# Designing a minibinder for SFRICE_003686

The target is SFRICE_003686, from Noctuidae: MLQYNGTFVEFLPRGPRSQTSEYLERARGWDGLLVRAAARDYLALRGAARALHACLSPTAHPREVTYQETERSEAVFRSRVLCLPLYTVLLAGDAAAAQLLQLAGDNALPALTHLPFHDPRLHLQMIEVEFTDNAVRNKTTQFLLSKNYTVAASFDSSVMYALNNATIH

The starting binder is: MKKEEFFKFLVELYDEFSEELDFDNEELIKLIIIALIEFMEDNGFKFSENFIKYLAKVVKENGKNPEEFLYNLADLIVDDFER

Computed backbone of the complex, before any changes:
């Protein structure tokens, strides 16, 4: 039986809520955190689990940026958004022991490198990362392999990594 | 846990999802993989490193066809359990 009452985190620059986290919450009582950098996508999250308008910081420090939504190489809309460190958001959202973390964007790998994988409060069973660049995909995979993850699945635009249970002892 | 109980679980999971008319095939397979990984962790069931490697291959080769994915996953699990 798929677990009840798990924890998910979507930390994505844009896009609608994933079918995965929606199902897990609705059918299995999962709770979680939905983070979007794009203001209109954040606002569309109404009625979801805890929602946050933020972007992913590439460092251990917060910073404010102008987030620009672009379609076909033209600016469509701009907003000011606070970029936050990944671990800070996980702790604040009570999601440092999440079963599923979904990441995307240029800051995903830098943010992962700042996670304290040795901290017992941090336990990310599964990490999915969306990629548009194969070089970044390869670097991210090598980094997570070095942190006791394995590639559980490769999809068209994302890779799912799972914590290797043989070394969790 | 017996492999029969595990396959019954996976089939029930797929049947549960089949009522989602607009659910993407990749999302169905993703949920099956999430369920598999949680089953391994919760029950202390240990798949070999080769099983994990071949699981990623089965997903890559069958990631758009959930029924073929389940069939090939079944073969992989049978091989690992009977070693």
């Amino acid at each position: 039986m798929l677990q009840y009452n798990g924890t998910f985190v979507e930390f994505l620059p844009r896009g609608p809520r994933s079918q995965t986290s929606e199902y897990l919450e609705r059918a299995r009582g999962w709770d979680g955190l939905l983070v979007r950098a794009a203001a209109r996508d954040y606002l569309a999250l109404r009625g979801a689990a805890r929602a946050l308008h933020a972007c992913l910081s590439p460092t251990a420090h917060p910073r404010e940026v102008t987030y620009q939504e672009t379609e076909r190489s033209e600016a469509v809309f701009r907003s000011r958004v606070l970029c936050l460190p990944l671990y800070t958001v996980l702790l604040a959202g009570d999601a440092a022991a999440a079963q599923l973390l979904q990441l995307a964007g240029d800051n995903a790998l830098p943010a992962l490198t700042h996670l304290p994988f040795h901290d017992p409060r941090l336990h990310l069973q599964m990490i999915e990362v969306e990629f548009t660049d194969n070089a970044v995909r390869n670097k991210t995979t090598q980094f997570l392999l070095s942190k006791n993850y394995t590639v559980a699945a490769s999809f068209d635009s994302s890779v799912m990594y799972a914590l290797n249970n043989a070394t969790i002892h | 846990m017996k492999k029969e109980e595990f396959f019954k679980f996976l089939v029930e999971l797929y049947d549960e999802f089949s009522e989602e008319l607009d659910f993407d095939n990749e999302e169905l397979i993703k949920l099956i993989i999430i369920a598999l990984i949680e089953f391994m962790e919760d029950n202390g069931f240990k798949f070999s490193e080769n099983f994990i490697k071949y699981l990623a291959k089965v997903v890559k080769e069958n990631g758009k066809n959930p029924e073929e994915f389940l069939y090939n996953l079944a073969d992989l699990i049978v091989d690992d359990f009977e070693r």

All structures and binding outcomes here are computed predictions, and none has been measured in an assay.

## The central helix and its neighboring loops

True or false: F17E/L31I/I34V/K46L changes predicted binding very little. In the baseline, for now the starting binder, F17 rests on the target's Y23, L31 on its T20, Y23 and L24, and I34 on its M126 and M160. K46 only grazes target H169.

False; predicted binding deteriorates, and the mutant cannot be placed reliably. Putting a charge at 17 while reshaping 31 and 34 probably disrupts hydrophobic contact, though no single swap can be blamed.

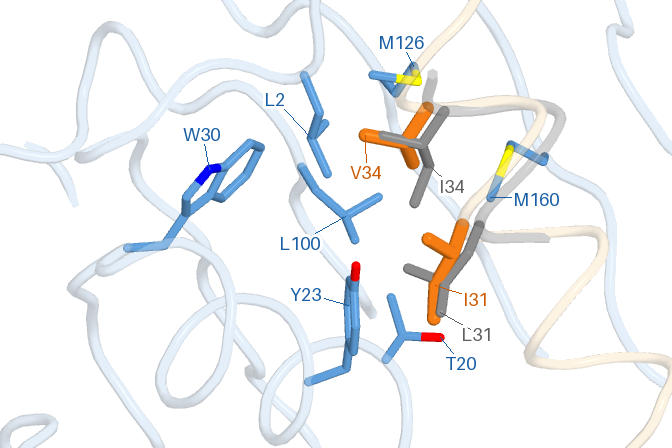
Binder swaps I34V and L31I are shown with target T20, Y23, M126 and M160, with old side chains gray, new ones orange and target residues blue. Dashes in these pictures mark polar contacts in a single prediction; the description keeps to bonds found in a majority of the models.

True or false: F23I/D24V/L55I/K60R strengthens predicted binding. In a binder loop, F23 lies against target Q19 and Y23, and D24 makes a backbone hydrogen bond with Q19. On helix 3, L55 and K60 brush target A152 and S154.

False; predicted binding gets weaker, with no dependable pose. The loop may suffer from losing its ring and taking on two β-branched residues.

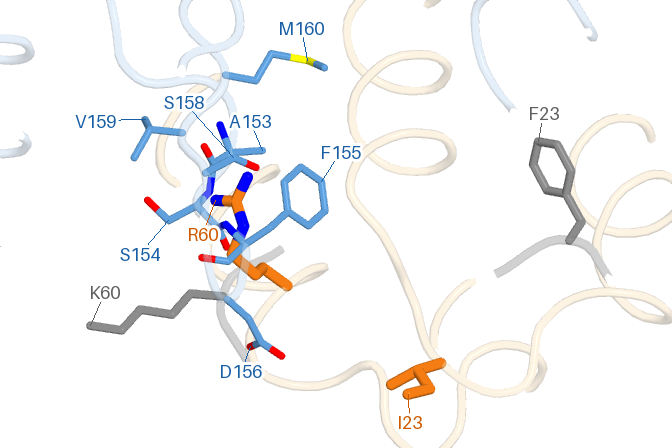
F23I and K60R are shown with target A153, S154, F155 and D156, with the mutant laid onto the baseline pose.

Does D24E/E27R/L31Y/E38K weaken or strengthen the predicted grip? Besides changing D24 and L31, it replaces two helix 2 residues: E27, which hydrogen-bonds to target T20, and E38, which sits against target Q3 and W30.

It weakens the predicted grip, and the model finds no convincing arrangement. Two charge reversals and a bulky ring may be more than this helix face can accommodate.

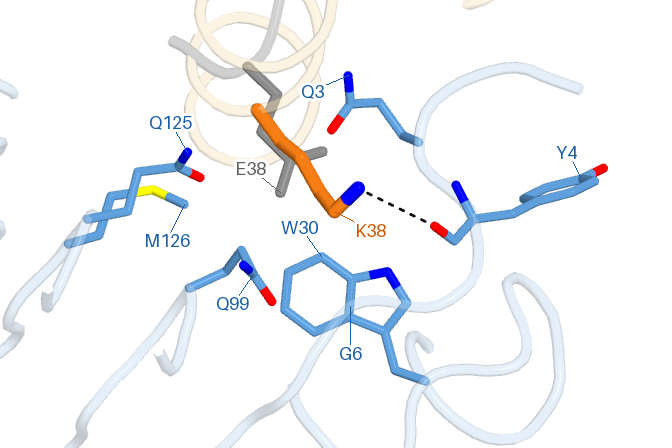
E38K is shown with target Q3, Y4, W30 and Q99.

True or false: E41H changes predicted binding very little. The binder's E41, on helix 2, hydrogen-bonds to target H123 and Q125.

True; predicted binding is about the same, and the baseline stays. H41 only skims target Q125 and N165, so the glutamate's hydrogen bonds appear to add little.

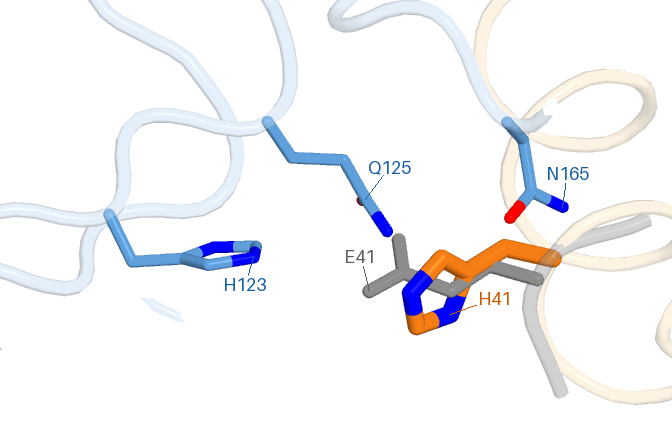
E41H is shown with target H123, Q125 and N165.

## Around the target's Y23 and N-terminus

True or false: E20W/F45W/A56S strengthens predicted binding. On binder helix 1, E20 forms a salt bridge with target R26. The loop residue F45 hardly reaches target N165, and A56 on helix 3 rests against target V151.

True; predicted binding improves, and this mutant becomes the baseline. W20 spreads across target E22, Y23 and R26, while W45 has no lasting target contact and S56 grazes S154. The broad indole is a plausible source of the gain, since it can cover both a ring and the carbon stems of charged residues, but the swaps come together.

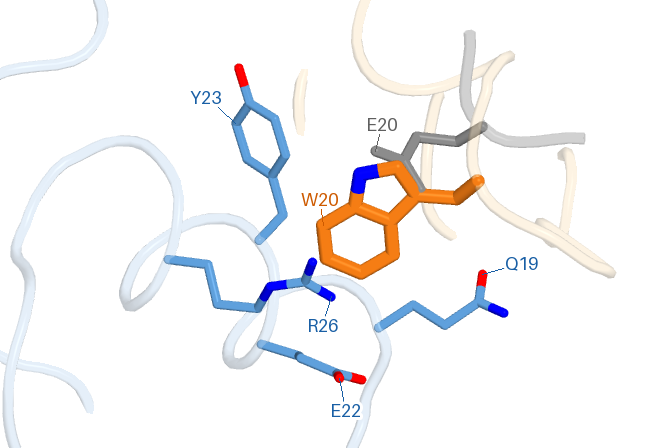
E20W is shown with target E22, Y23 and R26.

Does L13G/D22K/V78K weaken or strengthen the predicted grip? The binder's L13 now leans on target Y23, D22 makes a backbone hydrogen bond with target Q19, and V78 on helix 4 has no regular target contact.

It weakens the predicted grip. G13 loses Y23, K22 merely brushes Q19, and K78 stays out of contact. Glycine removes hydrophobic surface and may also loosen helix 1.

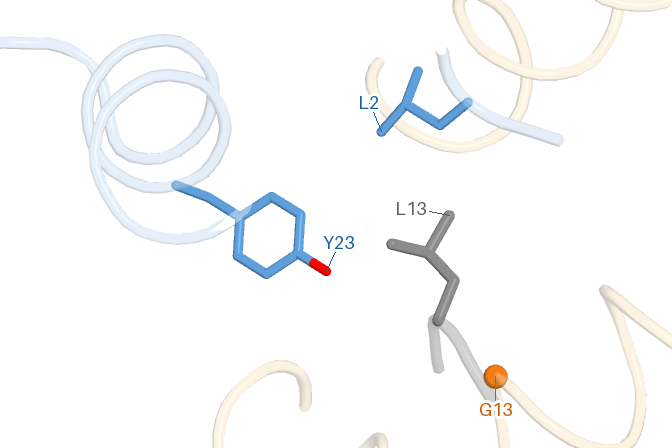
L13G is shown with target L2 and Y23.

True or false: F9Y/L31P/A35L/L55F changes predicted binding very little. Binder F9 touches target M1, L2 and R28, and L31 covers T20, Y23 and L24. A35 lightly meets target M1 and L2, as L55 does A152.

False; predicted binding deteriorates. The pose shifts, Y9 hydrogen-bonds to target Q3, and L35 reaches Q3, L24 and R28, but P31 loses L24 and F55 leaves the target. A proline within helix 2 may distort it enough to outweigh the new contacts.

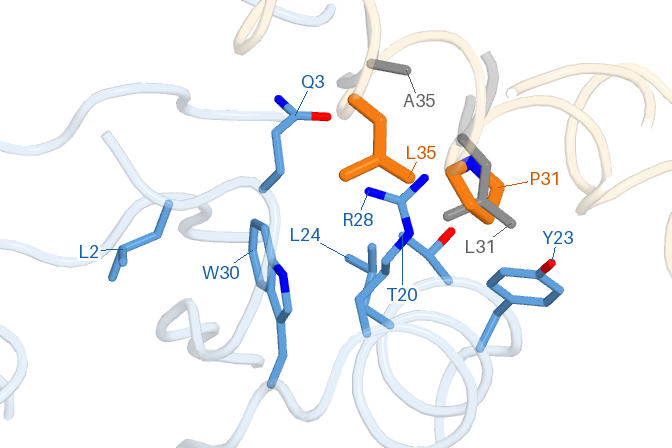
L31P and A35L are shown with target Q3, T20, Y23, L24 and R28.

True or false: F23L strengthens predicted binding. In this baseline, the binder's F23 makes only glancing contact with target Q19.

False; predicted binding gets weaker. L23 actually sits more closely against Q19, so the local contacts do not explain the result. Binder M1 and F9 lose contacts elsewhere, which suggests the ring helps to position helix 1.

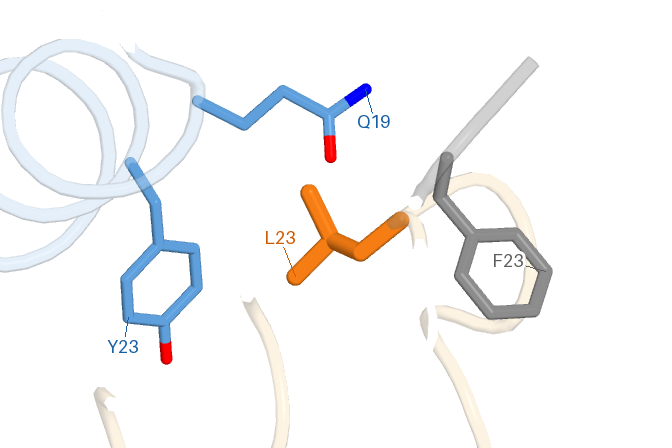
F23L is shown with target Q19 and Y23.

Does E38V/F47I/I52L/K53N weaken or strengthen the predicted grip? Binder E38 lies against target L2 and Q3 and hydrogen-bonds to Q3, while the loop residue F47 rests on target T150 and A162. On helix 3, I52 grazes T150 and V151, and K53 has no consistent contact.

It greatly strengthens the predicted grip, and all four swaps enter the baseline. The pose shifts, and V38 nestles against target Y4, W30 and Q99. I47 forms a backbone-to-backbone hydrogen bond with N165, L52 settles on T150, A162 and N164, and N53 brushes T150. Valine likely suits its aromatic neighbors better than a carboxylate would, and leucine takes over the patch F47 occupied, though neither effect is isolated.

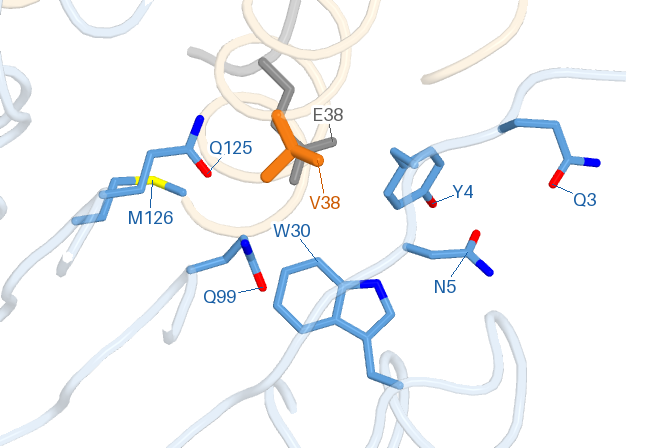
E38V is shown with target Y4, W30 and Q99.

True or false: L21G changes predicted binding very little. L21, in the binder loop after helix 1, makes no sustained contact with the target.

False; predicted binding improves, and G21 joins the baseline. The glycine itself scarcely meets target Q19, but W20 regains target E22 and D22 regains its backbone hydrogen bond with Q19. Glycine probably lets the loop turn in a way that seats its neighbors better.

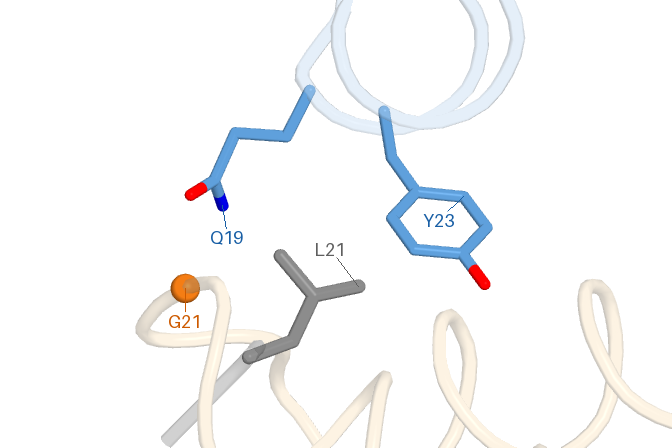
L21G is shown with target Q19 and Y23.

## The target's strands and the helical patch

True or false: F39W/L52Y/V59P strengthens predicted binding. On binder helix 2, F39 touches target L2 and Y4. On helix 3, L52 rests on target T150 and A162, and V59 on A153.

False; predicted binding gets much weaker. W39 keeps only L2, Y52 adds A152, and P59 moves to F155, while binder I29 and I33 lose target F155 and M160. Larger rings and a helix-breaking proline may together unseat the binder from the strands.

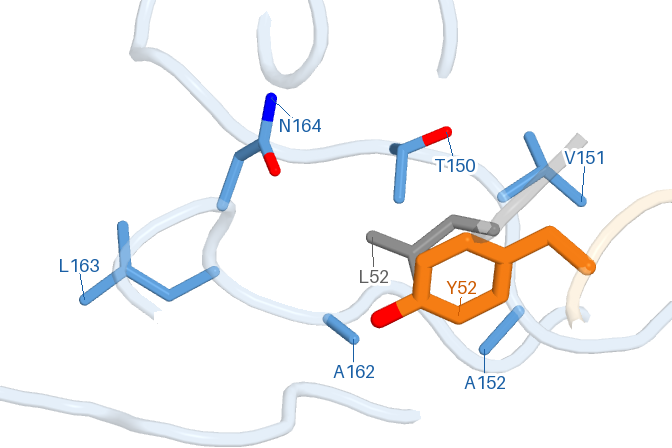
L52Y is shown with target T150, A152 and A162.

Does L13F/L31V/A35S weaken or strengthen the predicted grip? Binder L13 now touches target Y4, and L31 touches Y23. A35 sits against Y4 and makes a backbone hydrogen bond with it.

It weakens the predicted grip. F13 moves to target Y23, V31 touches T20 and Y23, and S35 only skims L24. Both replaced contacts with Y4 are gone, a likely cause of the decline.

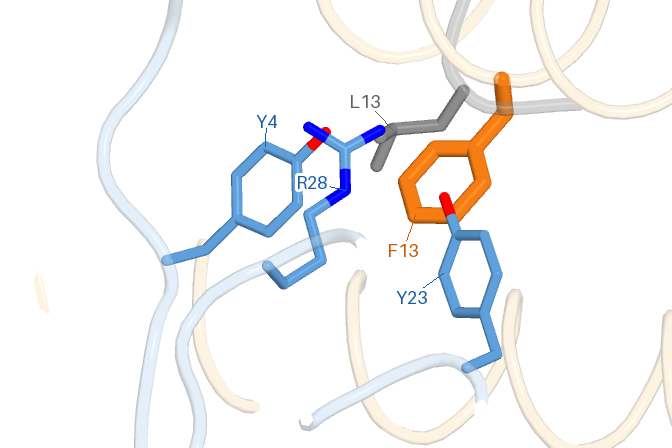
L13F is shown with target Y4, Y23 and R28.

True or false: E16M/E26N/E27N/E41I changes predicted binding very little. Binder E16 hydrogen-bonds to target Y23 and forms a salt bridge with R28. E26 rests on target F155 and bonds to the backbone of D156, despite their like charges. E27 grazes Q19 and T20, and E41 bonds to H123 and Q125.

False; predicted binding deteriorates. M16 hardly reaches Y23 or R28, and N26 keeps F155 but loses the D156 bond. N27 bonds to Q19, and I41 lies against Q125, A166, T167 and I168. Since E41 was replaceable earlier, the lost polar contacts at 16 and 26 are likelier culprits.

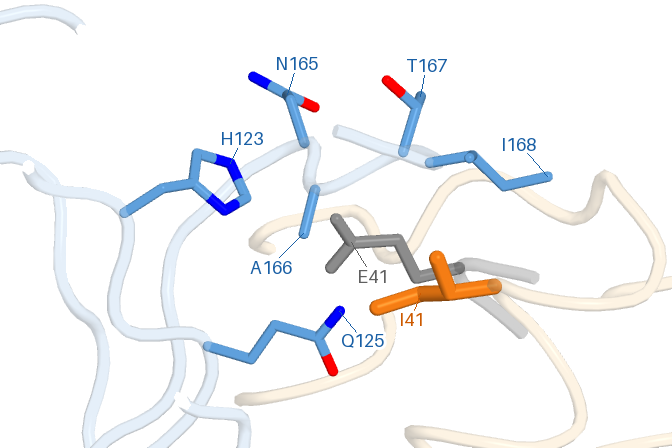
E41I is shown with target Q125, A166, T167 and I168.

True or false: E27Y/I37K/F39K/E49L strengthens predicted binding. Binder I37 lies against target M126, and F39 against L2 and Y4. E27 brushes target Q19 and T20, while E49 on helix 3 brushes T150 and N164.

False; predicted binding gets much weaker, and no trustworthy pose emerges. The lysines put charges where hydrophobic side chains met hydrophobic partners, which is probably costly.

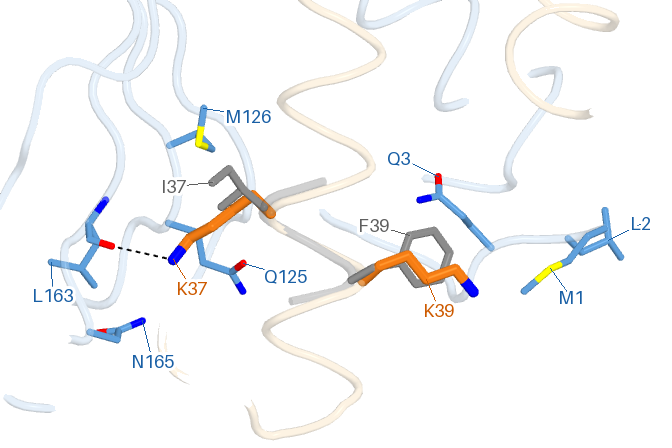
I37K and F39K are shown with target L2, Q125 and M126.

Does F23Y/E27D/L52F weaken or strengthen the predicted grip? Binder F23 now rests on target Q19 and Y23, E27 remains in light contact with Q19 and T20, and L52 covers T150 and A162.

It greatly weakens the predicted grip. The binder's new Y23 only grazes Q19, D27 behaves much like E27, and F52 shifts to A152. Binder I47 and S56 lose their backbone hydrogen bonds with target N165 and A152. A ring at 52 may be too bulky to let these backbones meet, although it is never tested alone.

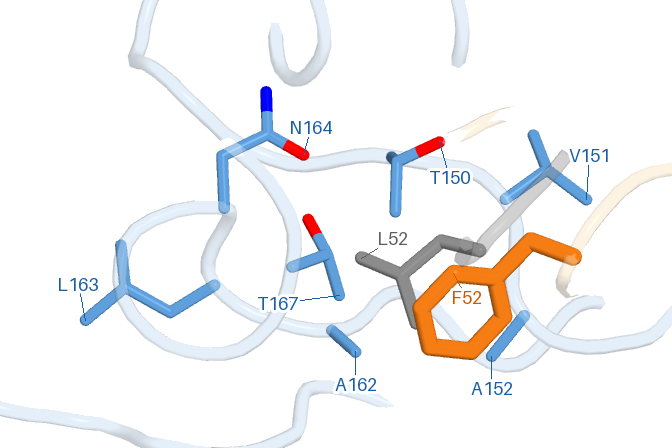
L52F is shown with target T150, A152 and A162.

True or false: W20D changes predicted binding very little. The binder's W20 lies across target E22, Y23 and A27.

False; predicted binding deteriorates. D20 touches and hydrogen-bonds to target Y23 but covers neither E22 nor A27, and binder E16 loses its hold on Y23. This lone swap supports the idea that position 20 benefits from a broad ring.

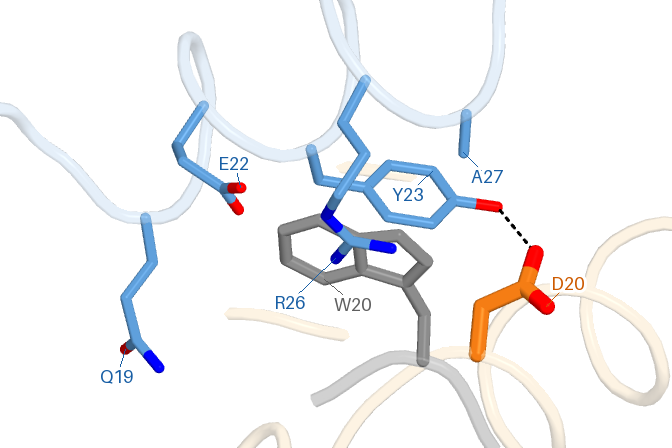
W20D is shown with target E22, Y23, R26 and A27.

## What this target wants

The best design carries E20W/L21G/E38V/F45W/F47I/I52L/K53N/A56S and is predicted to bind far better than the start, with a confidently modelled interface.

Its sequence is: MKKEEFFKFLVELYDEFSEWGDFDNEELIKLIIIALIVFMEDNGWKISENFLNYLSKVVKENGKNPEEFLYNLADLIVDDFER

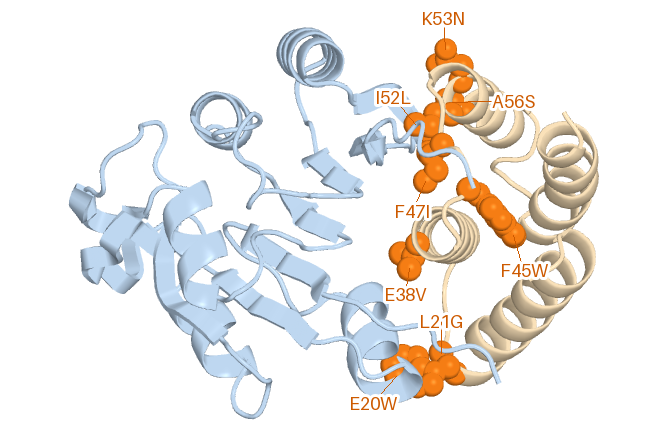
The final complex shows the target in pale blue, the binder in pale orange and the side chains that differ from the start as orange spheres.

Around target Y23, the predictions favor a binder with tryptophan at 20, flexible glycine at 21 and phenylalanine at 23, each supported by a single swap. Evidence from combined swaps also favors keeping hydrophobic F17 and L31, along with an acidic E16 facing target R28.

At target L2, Y4 and W30, the favored designs offer nonpolar side chains: F9, L13, small A35, V38 and F39. Along the strands, binder I34 and I37 cover target M126, and the untested I29, K30 and I33 meet F155, E128 and M160. Leucine at 52 fits against T150 and A162, flanked by backbone hydrogen bonds from binder 47 and 56. Position 41 tolerates histidine.

The predictions disfavor mutants that put charges on the hydrophobic contacts, proline or glycine within helices, or rings at 52, although these warnings come from grouped swaps.